Designing a minibinder for acyl carrier protein

One serine defines acyl carrier protein: it holds the phosphopantetheine arm on which growing acyl chains are carried. Our target is a version from Bacillota, and our starting point is a 78-residue minibinder. Every structure and binding effect described here comes from computation rather than measurement.

The target sequence: MKDQKKIIEILSNYTDVEPDQISLDSNLVADLGFTSLDVLDMVSEFEDEYNIEIQDREIKQMKTVRDIVVYLTENA

The starting binder: PPDPREIAAKMLRYALRLAAKGYTIDSLEVRVRPDESGLDVIVRATARLSHPDKPSLELVYVRGPGEDVFVRREVPNQ

A model of the two together, with the target as the first chain:
């Protein structure tokens, strides 16, 4: 599994929710307040961090923090 | 509803992040219209970016009836 702490640290830059309140089940939009632009901005930061490219169809499947962790574990 | 300045700032921030990856920001266009209450809102914004080694990108924001839509897409070569 990719380092969940690092992922949550990056996520915390896109939300007013405190890092210790962000869980794997947190919904990016409903719980963390991401707009669709926030999602793409965040994805771009993960692409830089892990030196990968994430396709639009994969981005559309990223609803929760868990979805992000699973994707990065499998593809980075 | 989102402030037009906030939307423009977010699009610019994202475009600048892409620029740090080697993209050139070729254009940023914003269309503003009054809403039903007379408040100016962004109804559409488009940015175009190019890169020497990667496909060009188009960023499109469209204000929706319930939520806004933002799309990043590759622009096909001729």
């Amino acid at each position: 599994m990719k380092d969940q702490k690092k992922i949550i640290e990056i996520l915390s830059n896109y939300t007013d929710v405190e890092p210790d309140q962000i869980s794997l089940d947190s919904n990016l939009v409903a719980d963390l307040g991401f707009t669709s632009l926030d999602v793409l901005d965040m994805v771009s930061e993960f692409e830089d961090e892990y030196n990968i490219e994430i396709q639009d169809r994969e981005i559309k499947q990223m609803k929760t923090v868990r979805d992000i962790v699973v994707y990065l574990t499998e593809n980075a | 509803p989102p402030d037009p300045r906030e939307i423009a700032a977010k699009m610019l921030r994202y475009a600048l992040r892409l620029a740090a990856k080697g993209y050139t920001i070729d254009s940023l266009e914003v269309r503003v219209r009054p809403d039903e209450s007379g408040l100016d809102v962004i109804v559409r914004a488009t940015a175009r970016l190019s890169h020497p080694d990667k496909p060009s990108l188009e960023l499109v924001y469209v204000r929706g009836p319930g939520e806004d839509v933002f799309v990043r897409r590759e622009v096909p070569n001729q």

All mutations are in the binder. Each mutant is built on the best design so far, the current lead, and compared with it.

The starting design has no reliable predicted placement on the target, so its Arg17 and Leu18, both in the first helix, have no contacts to describe. Does R17K+L18K give the target a stronger partner? No, the prediction is a weaker one. The mutant has no trustworthy placement either, which leaves the decline unexplained, and the starting design stays.

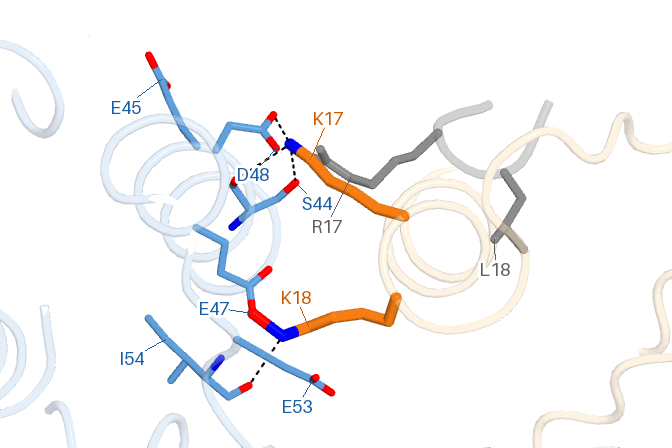
R17K+L18K near target Ser44, Glu45, Glu47 and Asp48, with the old binder overlaid on the new pose, old side chains in gray, new ones in orange and target residues in blue. These views use one predicted model apiece and draw its polar contacts as dashes; only those that persist from model to model count as bonds in the text.

Binder Pro1 sits at the tip of the chain and Leu28 in the first strand, neither with a known partner. After P1N+L28F, how well does the design bind? Better than before, the model says, and this becomes the current lead. Neither new residue keeps up a contact with the target, so the benefit may come through the binder's own fold. There is now a defined interface, where the binder's first helix and fourth strand meet the target's Leu37, Leu40 and the acidic residues around them.

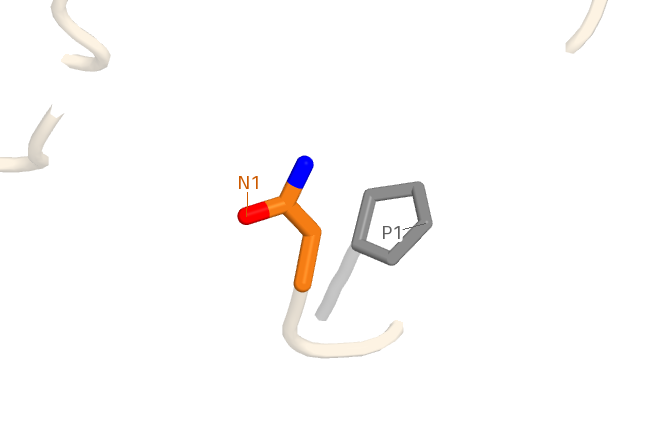
P1N, with the old binder overlaid on the new pose and no target residue near enough to draw.

In that helix, binder Lys10 rests on target Leu37 and forms a salt bridge with Asp38, while binder Tyr14 lies across target Leu37, Leu40, Asp41 and Ser44. Would we expect K10I+Y14K to bind less well? Yes, weaker binding is predicted. The mutant has no clear docking position, plausibly because it gives up a charge pair along with the ring that covers both leucines.

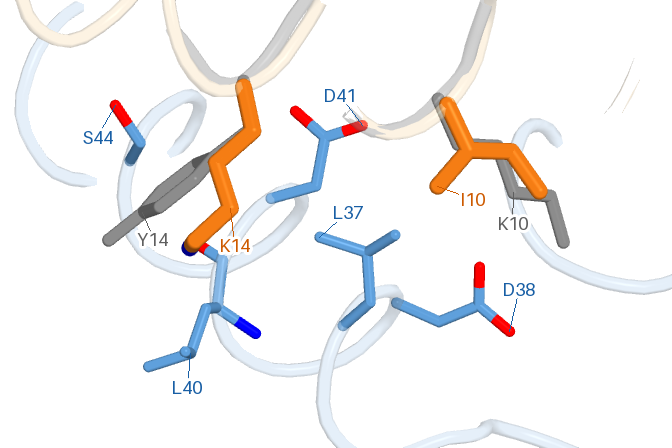
K10I+Y14K overlaid on the earlier pose, beside target Leu37, Asp38, Leu40, Asp41 and Ser44.

Like Lys10, two binder arginines pair with acids: Arg13 in the helix with target Asp41, and Arg72 in the fourth strand with target Asp56. Arg72 also leans on target Leu40. Is there any binding penalty from K10F+R13H+R72L? Yes, a large one is computed. No dependable complex emerges, and the likely reason is that these largely uncharged replacements cannot maintain the salt bridges.

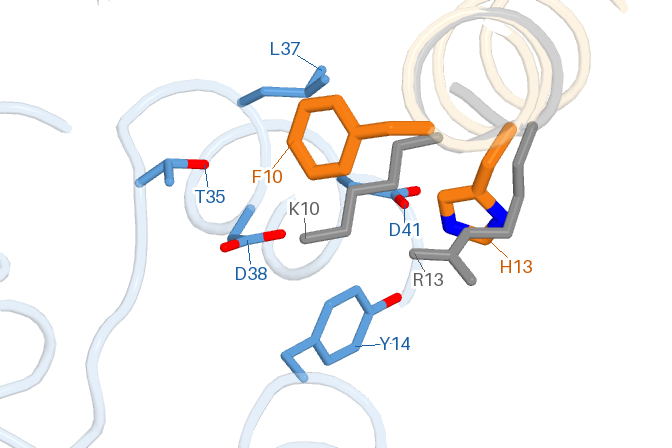
K10F+R13H overlaid on the earlier pose, near target Leu37, Asp38 and Asp41.

Binder Phe70, in the fourth strand, touches target Leu37 and Leu40 and makes a backbone hydrogen bond to Ser36. Does R13D+Y14K+F70D, which also replaces two helix residues facing target Asp41, make a stronger partner? No, a far weaker one is predicted. The binder's placement becomes uncertain. An aspartate at position 13 probably repels target Asp41, and charged groups are poor substitutes for rings lying against leucines.

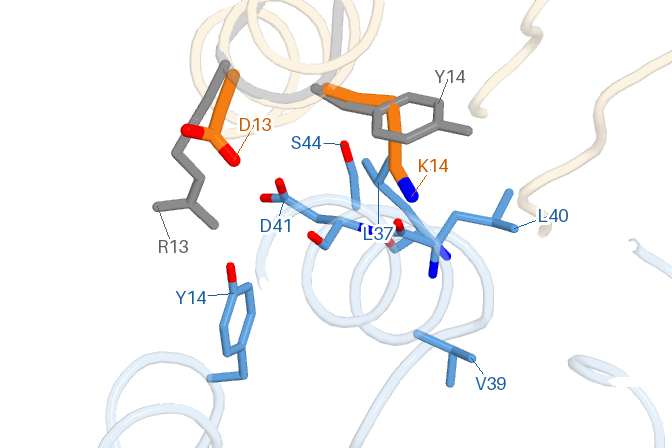
R13D+Y14K overlaid on the earlier pose, near target Leu37, Leu40 and Asp41.

Unlike Phe70 on its leucine patch, the binder's strand residues Arg31 and Glu67 have no lasting contact with the target. How well does the design bind after R31E+E67V+F70V? About as well as before, by prediction, so the current lead stays. Positions 31 and 67 remain out of contact. Val70 keeps the hydrogen bond to target Ser36 and the contact with Leu37 but no longer reaches Leu40, and binder Arg17 lets go of target Glu45. A backbone bond needs no particular side chain, which may help a smaller residue suffice.

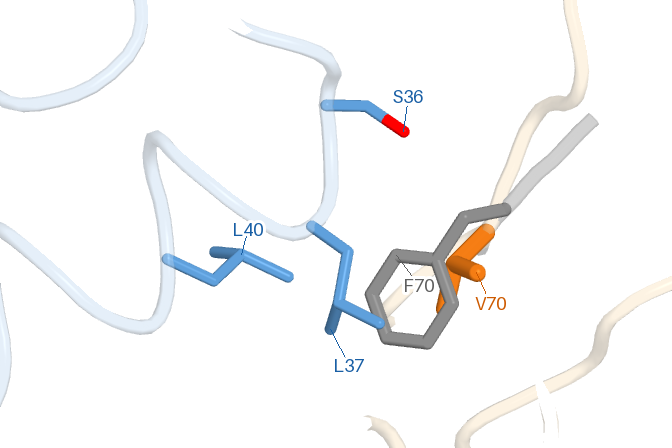
F70V beside target Ser36, Leu37 and Leu40.

In the current lead, binder Arg17 forms salt bridges with target Asp41 and Glu45 and lies against Ser44. Should R13K+R17A+R72Q, which also alters the arginines paired with target Asp41 and Asp56, bind less well? Yes, much weaker binding is expected. The model cannot place this mutant with confidence. Only position 13 keeps its positive charge, which is presumably too little for so acidic a surface.

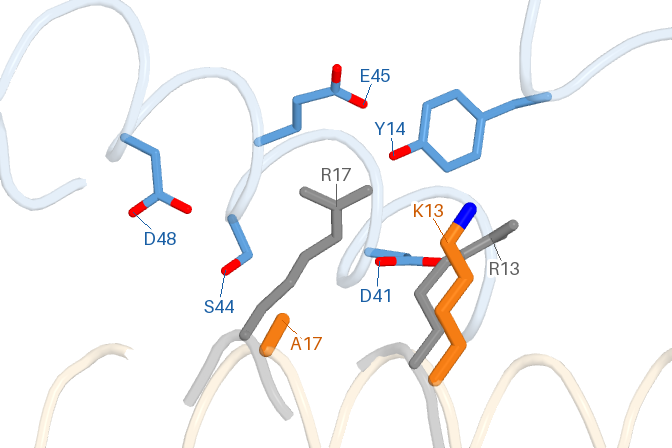
R13K+R17A overlaid on the earlier pose, near target Asp41, Ser44 and Glu45.

Binder Met11 just grazes target Leu37, close to where binder Arg13 meets target Asp41 and binder Tyr14 covers the leucines. Does M11L+R13S+Y14F cost any binding? Yes, the model predicts a penalty. A well-defined complex no longer appears. Two of these swaps are conservative, but the missing tyrosine hydroxyl, the branched leucine and the lost charge could each contribute.

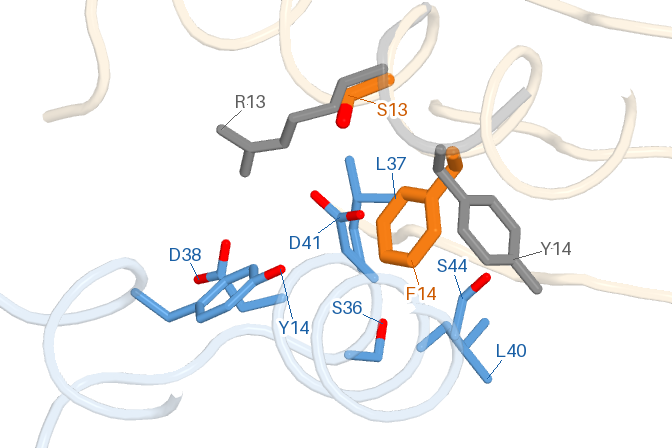
R13S+Y14F overlaid on the earlier pose, near target Leu37, Leu40, Asp41 and Ser44.

R13Q+F70L changes the same arginine facing target Asp41, plus the strand's ring on target Leu37 and Leu40. Is the result a stronger partner? No, it is computed to be equivalent, and it is not kept. Binder Gln13 has no stable contact, while Leu70 sits against target Ser36 and Leu40. Binder Tyr61 picks up target Thr35 and Leu37, and binder Asp68 also meets Thr35, as the helix loses some packing on target Ser44 and Glu45. The gains may offset the losses, and Arg13's salt bridge appears dispensable here.

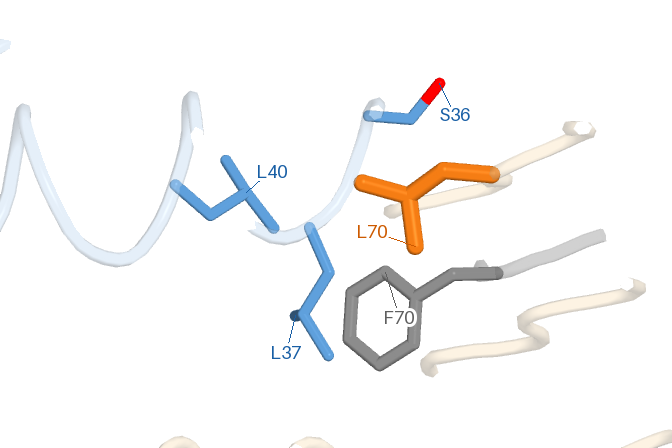
F70L beside target Ser36, Leu37 and Leu40.

Together, binder Arg13, Arg17 and Arg72 engage target Asp41, Glu45 and Asp56. How does binding fare after R13V+R17T+R72N? It is predicted to be far worse than before. No convincing binding arrangement remains, probably because these short, neutral side chains have neither the reach nor the charge to pair with the acids.

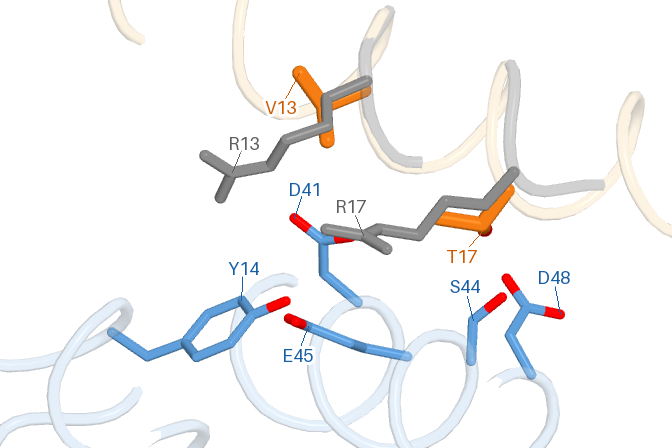
R13V+R17T overlaid on the earlier pose, near target Asp41, Ser44 and Glu45.

Y14L+R17E+R72H replaces the binder's ring over the leucines and its partners for target Glu45 and Asp56. Would we anticipate weaker binding? Yes, the computed drop is large. The interface can no longer be defined. A glutamate at position 17 would face target Asp41 and Glu45, likely turning attraction into repulsion, although the other mutations may share the blame.

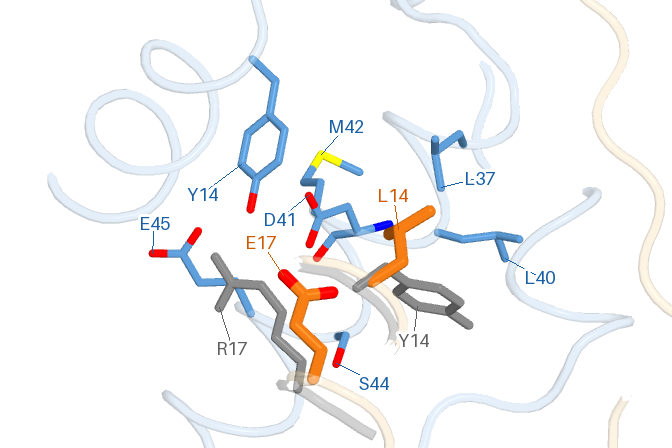
Y14L+R17E overlaid on the earlier pose, near target Leu37, Leu40, Asp41 and Glu45.

Y14R+R17E+R72Y alters those same contacts with the leucines and acids. Is there a penalty for this combination? Yes, binding is predicted to weaken. The mutant finds no settled position. An arginine at position 14 could in principle pair with target Asp41, but it apparently cannot make up for the ring it replaces and the arginines lost elsewhere.

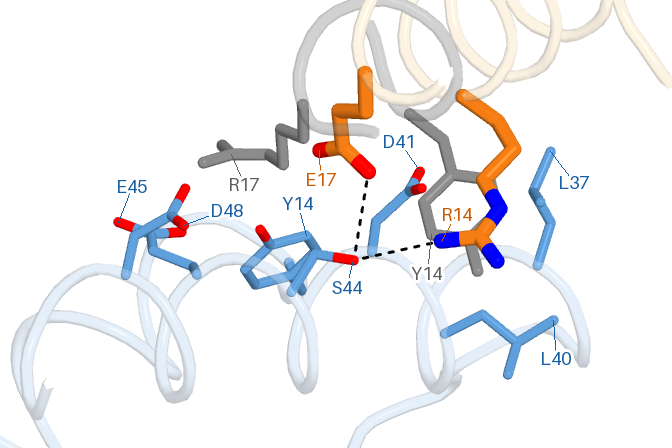
Y14R+R17E near target Leu37, Leu40, Asp41 and Glu45.

Binder Lys10 touches target Leu37 and pairs with Asp38, while binder Lys54, in a loop, pairs with target Glu53. Does K10R+K54N offer the target a stronger partner? No, a weaker one, according to the model. Its docking is uncertain even though position 10 stays positive. Arginine's broader tip may fit poorly, or the loop's salt bridge may matter in this design, and the double mutant cannot separate the two.

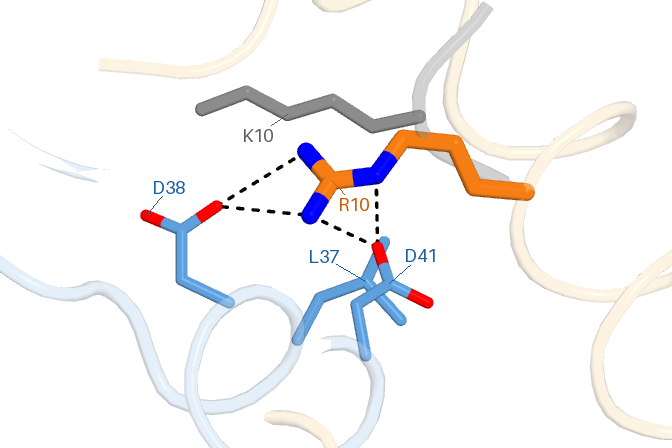
K10R beside target Leu37, Asp38 and Asp41.

R13A+R17Y+R72Y returns to the arginines that hold target Asp41, Glu45 and Asp56. How well does this version bind? Much less well than the current lead, by prediction. Again there is no reliable complex to inspect. Tyrosine offers bulk and a hydrogen-bonding group, so the result suggests that these alone do not replace positive charge.

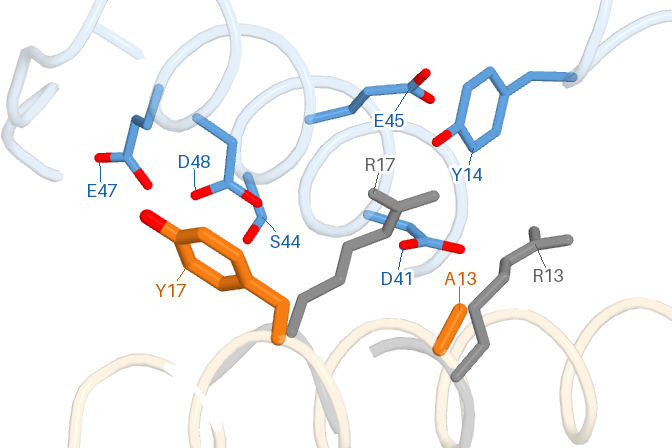
R13A+R17Y overlaid on the earlier pose, near target Asp41, Ser44, Glu45 and Asp48.

R13K+R17S changes only the helix arginines facing target Asp41 and Glu45. Should we expect it to bind less well? Yes, the prediction is weaker binding. The placement is unclear even with binder Arg72 intact. Since an earlier mutant tolerates glutamine at position 13, losing Arg17 is the likelier cause, though it is not tested alone.

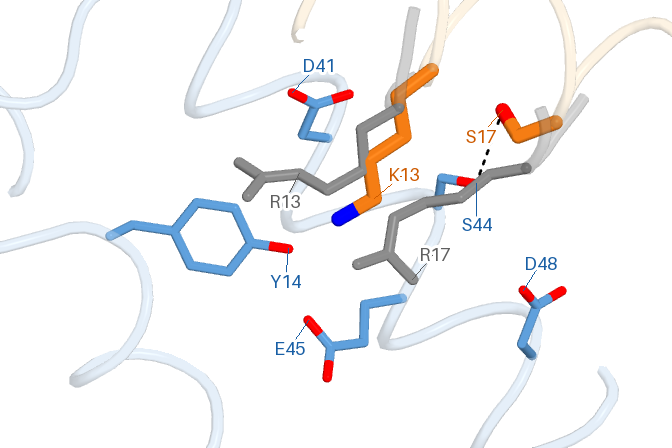
R13K+R17S near target Asp41, Ser44 and Glu45.

Outside the helix, binder Lys54 pairs with target Glu53, Phe70 covers the target's leucines, and Arg72 reaches target Leu40 and Asp56. Any binding penalty from K54L+F70M+R72K? Yes, a heavy one is predicted. The model no longer settles on an interface. Position 70 accepts other hydrophobic residues, so suspicion falls more on the lost loop charge or on lysine's inability to copy arginine's reach and hydrogen bonding.

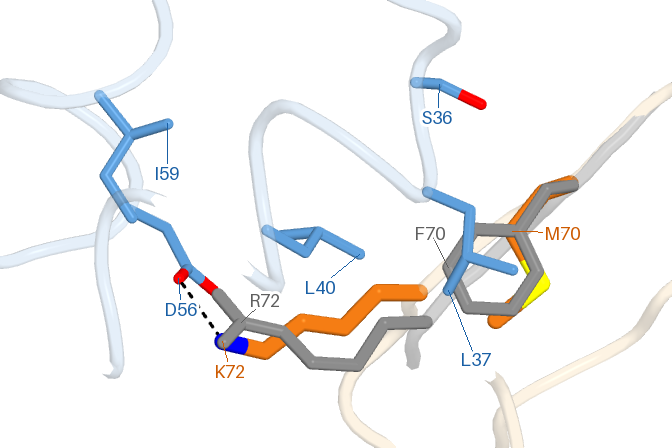
F70M+R72K beside target Ser36, Leu37, Leu40, Asp56 and Ile59.

Binder Leu59 and Arg63 in the third strand and Val69 in the fourth have no persistent contact with the target. Does L59V+R63L+V69T make a stronger partner? Yes, a far stronger one is predicted, and it becomes the current lead. Binder Val59 only brushes target Leu40, Thr69 only brushes target Ser36, and Leu63 stays out of contact.

Other contacts shift too. Binder Lys10 now packs against target Asp38, Met11 against target Leu37, and Arg13 against the target's own Tyr14. Meanwhile, binder Lys54 loses target Glu53, and Phe70 leaves target Leu37. The mutated residues' light contacts hardly explain so large a gain. Valine and threonine both favor strands, so a steadier sheet may seat the helix better, but no single mutation can take the credit.

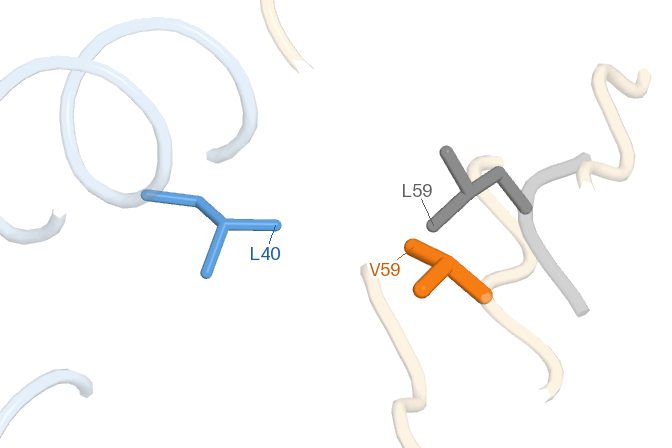
L59V beside target Leu40.

In this new lead, binder Tyr61 in the third strand rests on target Ser36 and Leu37, while binder Gly66 sits in a loop without a regular partner. Binder Phe70 now touches target Ser36, Leu40, Asp56, Ile59 and Lys60, with a backbone hydrogen bond to that lysine. Would we expect Y61H+G66D+F70V to bind less well? No, better binding is predicted, and all three mutations join the current lead.

Binder His61 lies against target Thr35 and Leu37, and Asp66 makes no steady contact. Binder Val70 meets target Ser36 and Leu40, with a backbone hydrogen bond to the serine. In the helix, Arg13 gains a hydrogen bond to the backbone of target Asn13, and binder Tyr14 gains packing on target Leu37. In exchange, binder Lys10 leaves that leucine, and backbone-mediated bonds from Arg17 to target Asp41 and from Asp68 to target Ser36 are lost. Smaller side chains may let the sheet fit more snugly around the serine. F70V also appears in an earlier neutral mutant, so any benefit from it probably depends on its surroundings.

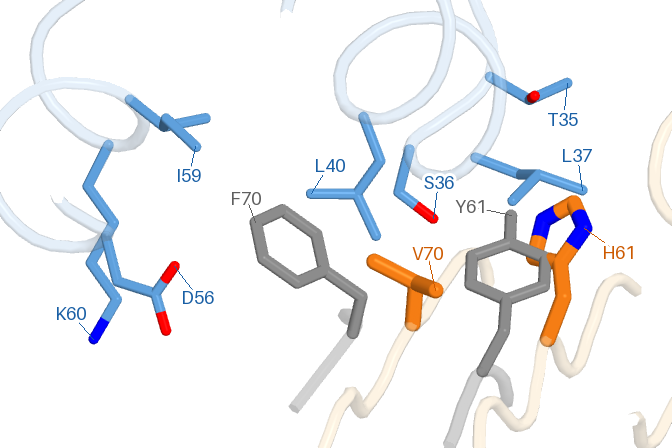
Y61H+F70V near target Thr35, Ser36, Leu37, Leu40, Asp56, Ile59 and Lys60.

Binder Asp26, Arg44 and Val71, in the first, second and fourth strands, make no sustained contact with the target. After D26N+R44E+V71T, how well does the design bind? About as well as before, the model suggests, so these mutations are left behind. The replacements also stay clear of the target, which is probably why even a charge reversal makes little difference.

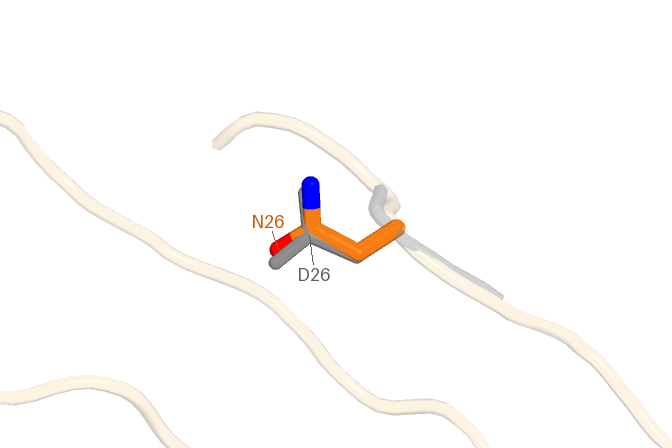
D26N, with no target residue near enough to draw.

The best design overall carries P1N+L28F+L59V+Y61H+R63L+G66D+V69T+F70V. It has a confidently modelled interface and is predicted to bind far better than the starting design.

Its sequence: NPDPREIAAKMLRYALRLAAKGYTIDSFEVRVRPDESGLDVIVRATARLSHPDKPSLEVVHVLGPDEDTVVRREVPNQ

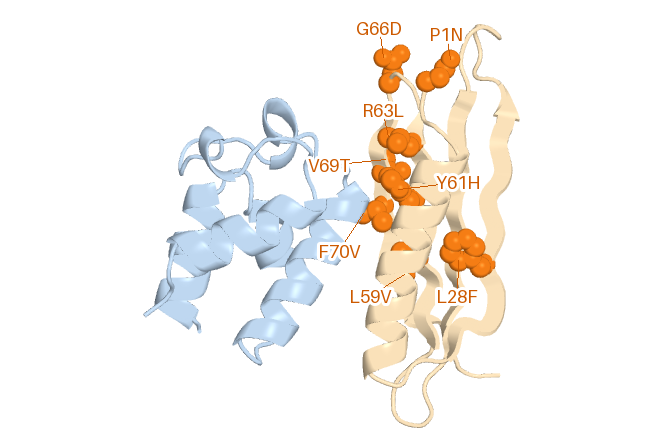
The whole final complex, with the target in pale blue, the binder in pale orange and side chains that differ from the start as orange spheres.

What does this target want from a binder? The predictions favor long, positively charged side chains lined up with its acids. On the binder's helix, Lys10 pairs with target Asp38, Arg13 with target Asp38 and Asp41, Arg17 with target Asp41 and Glu45, and Lys21 with target Glu47 and Asp48. From the sheet, Arg72 reaches target Asp56.

Between these charges, the predictions favor hydrophobic cover for target Leu37 and Leu40, supplied by binder Met11, the ring of binder Tyr14 and a nonpolar residue at position 70, where valine is enough. Around target Thr35 and Ser36, they favor a close-fitting sheet, with binder His61 packing, Asp68 hydrogen bonding and the backbone of position 70 holding the serine. Strand positions with little direct contact deserve attention too, since the largest predicted gain comes from changing a group of them.

The changes to avoid, on this computed evidence, are stripping several positive charges at once, placing acids opposite the target's acids, and putting charged groups on its leucines. Every mutant that replaces binder Lys10, Tyr14, Arg17 or Arg72 is predicted to bind worse. Each of those carries other mutations as well, but the predictions favor keeping all four.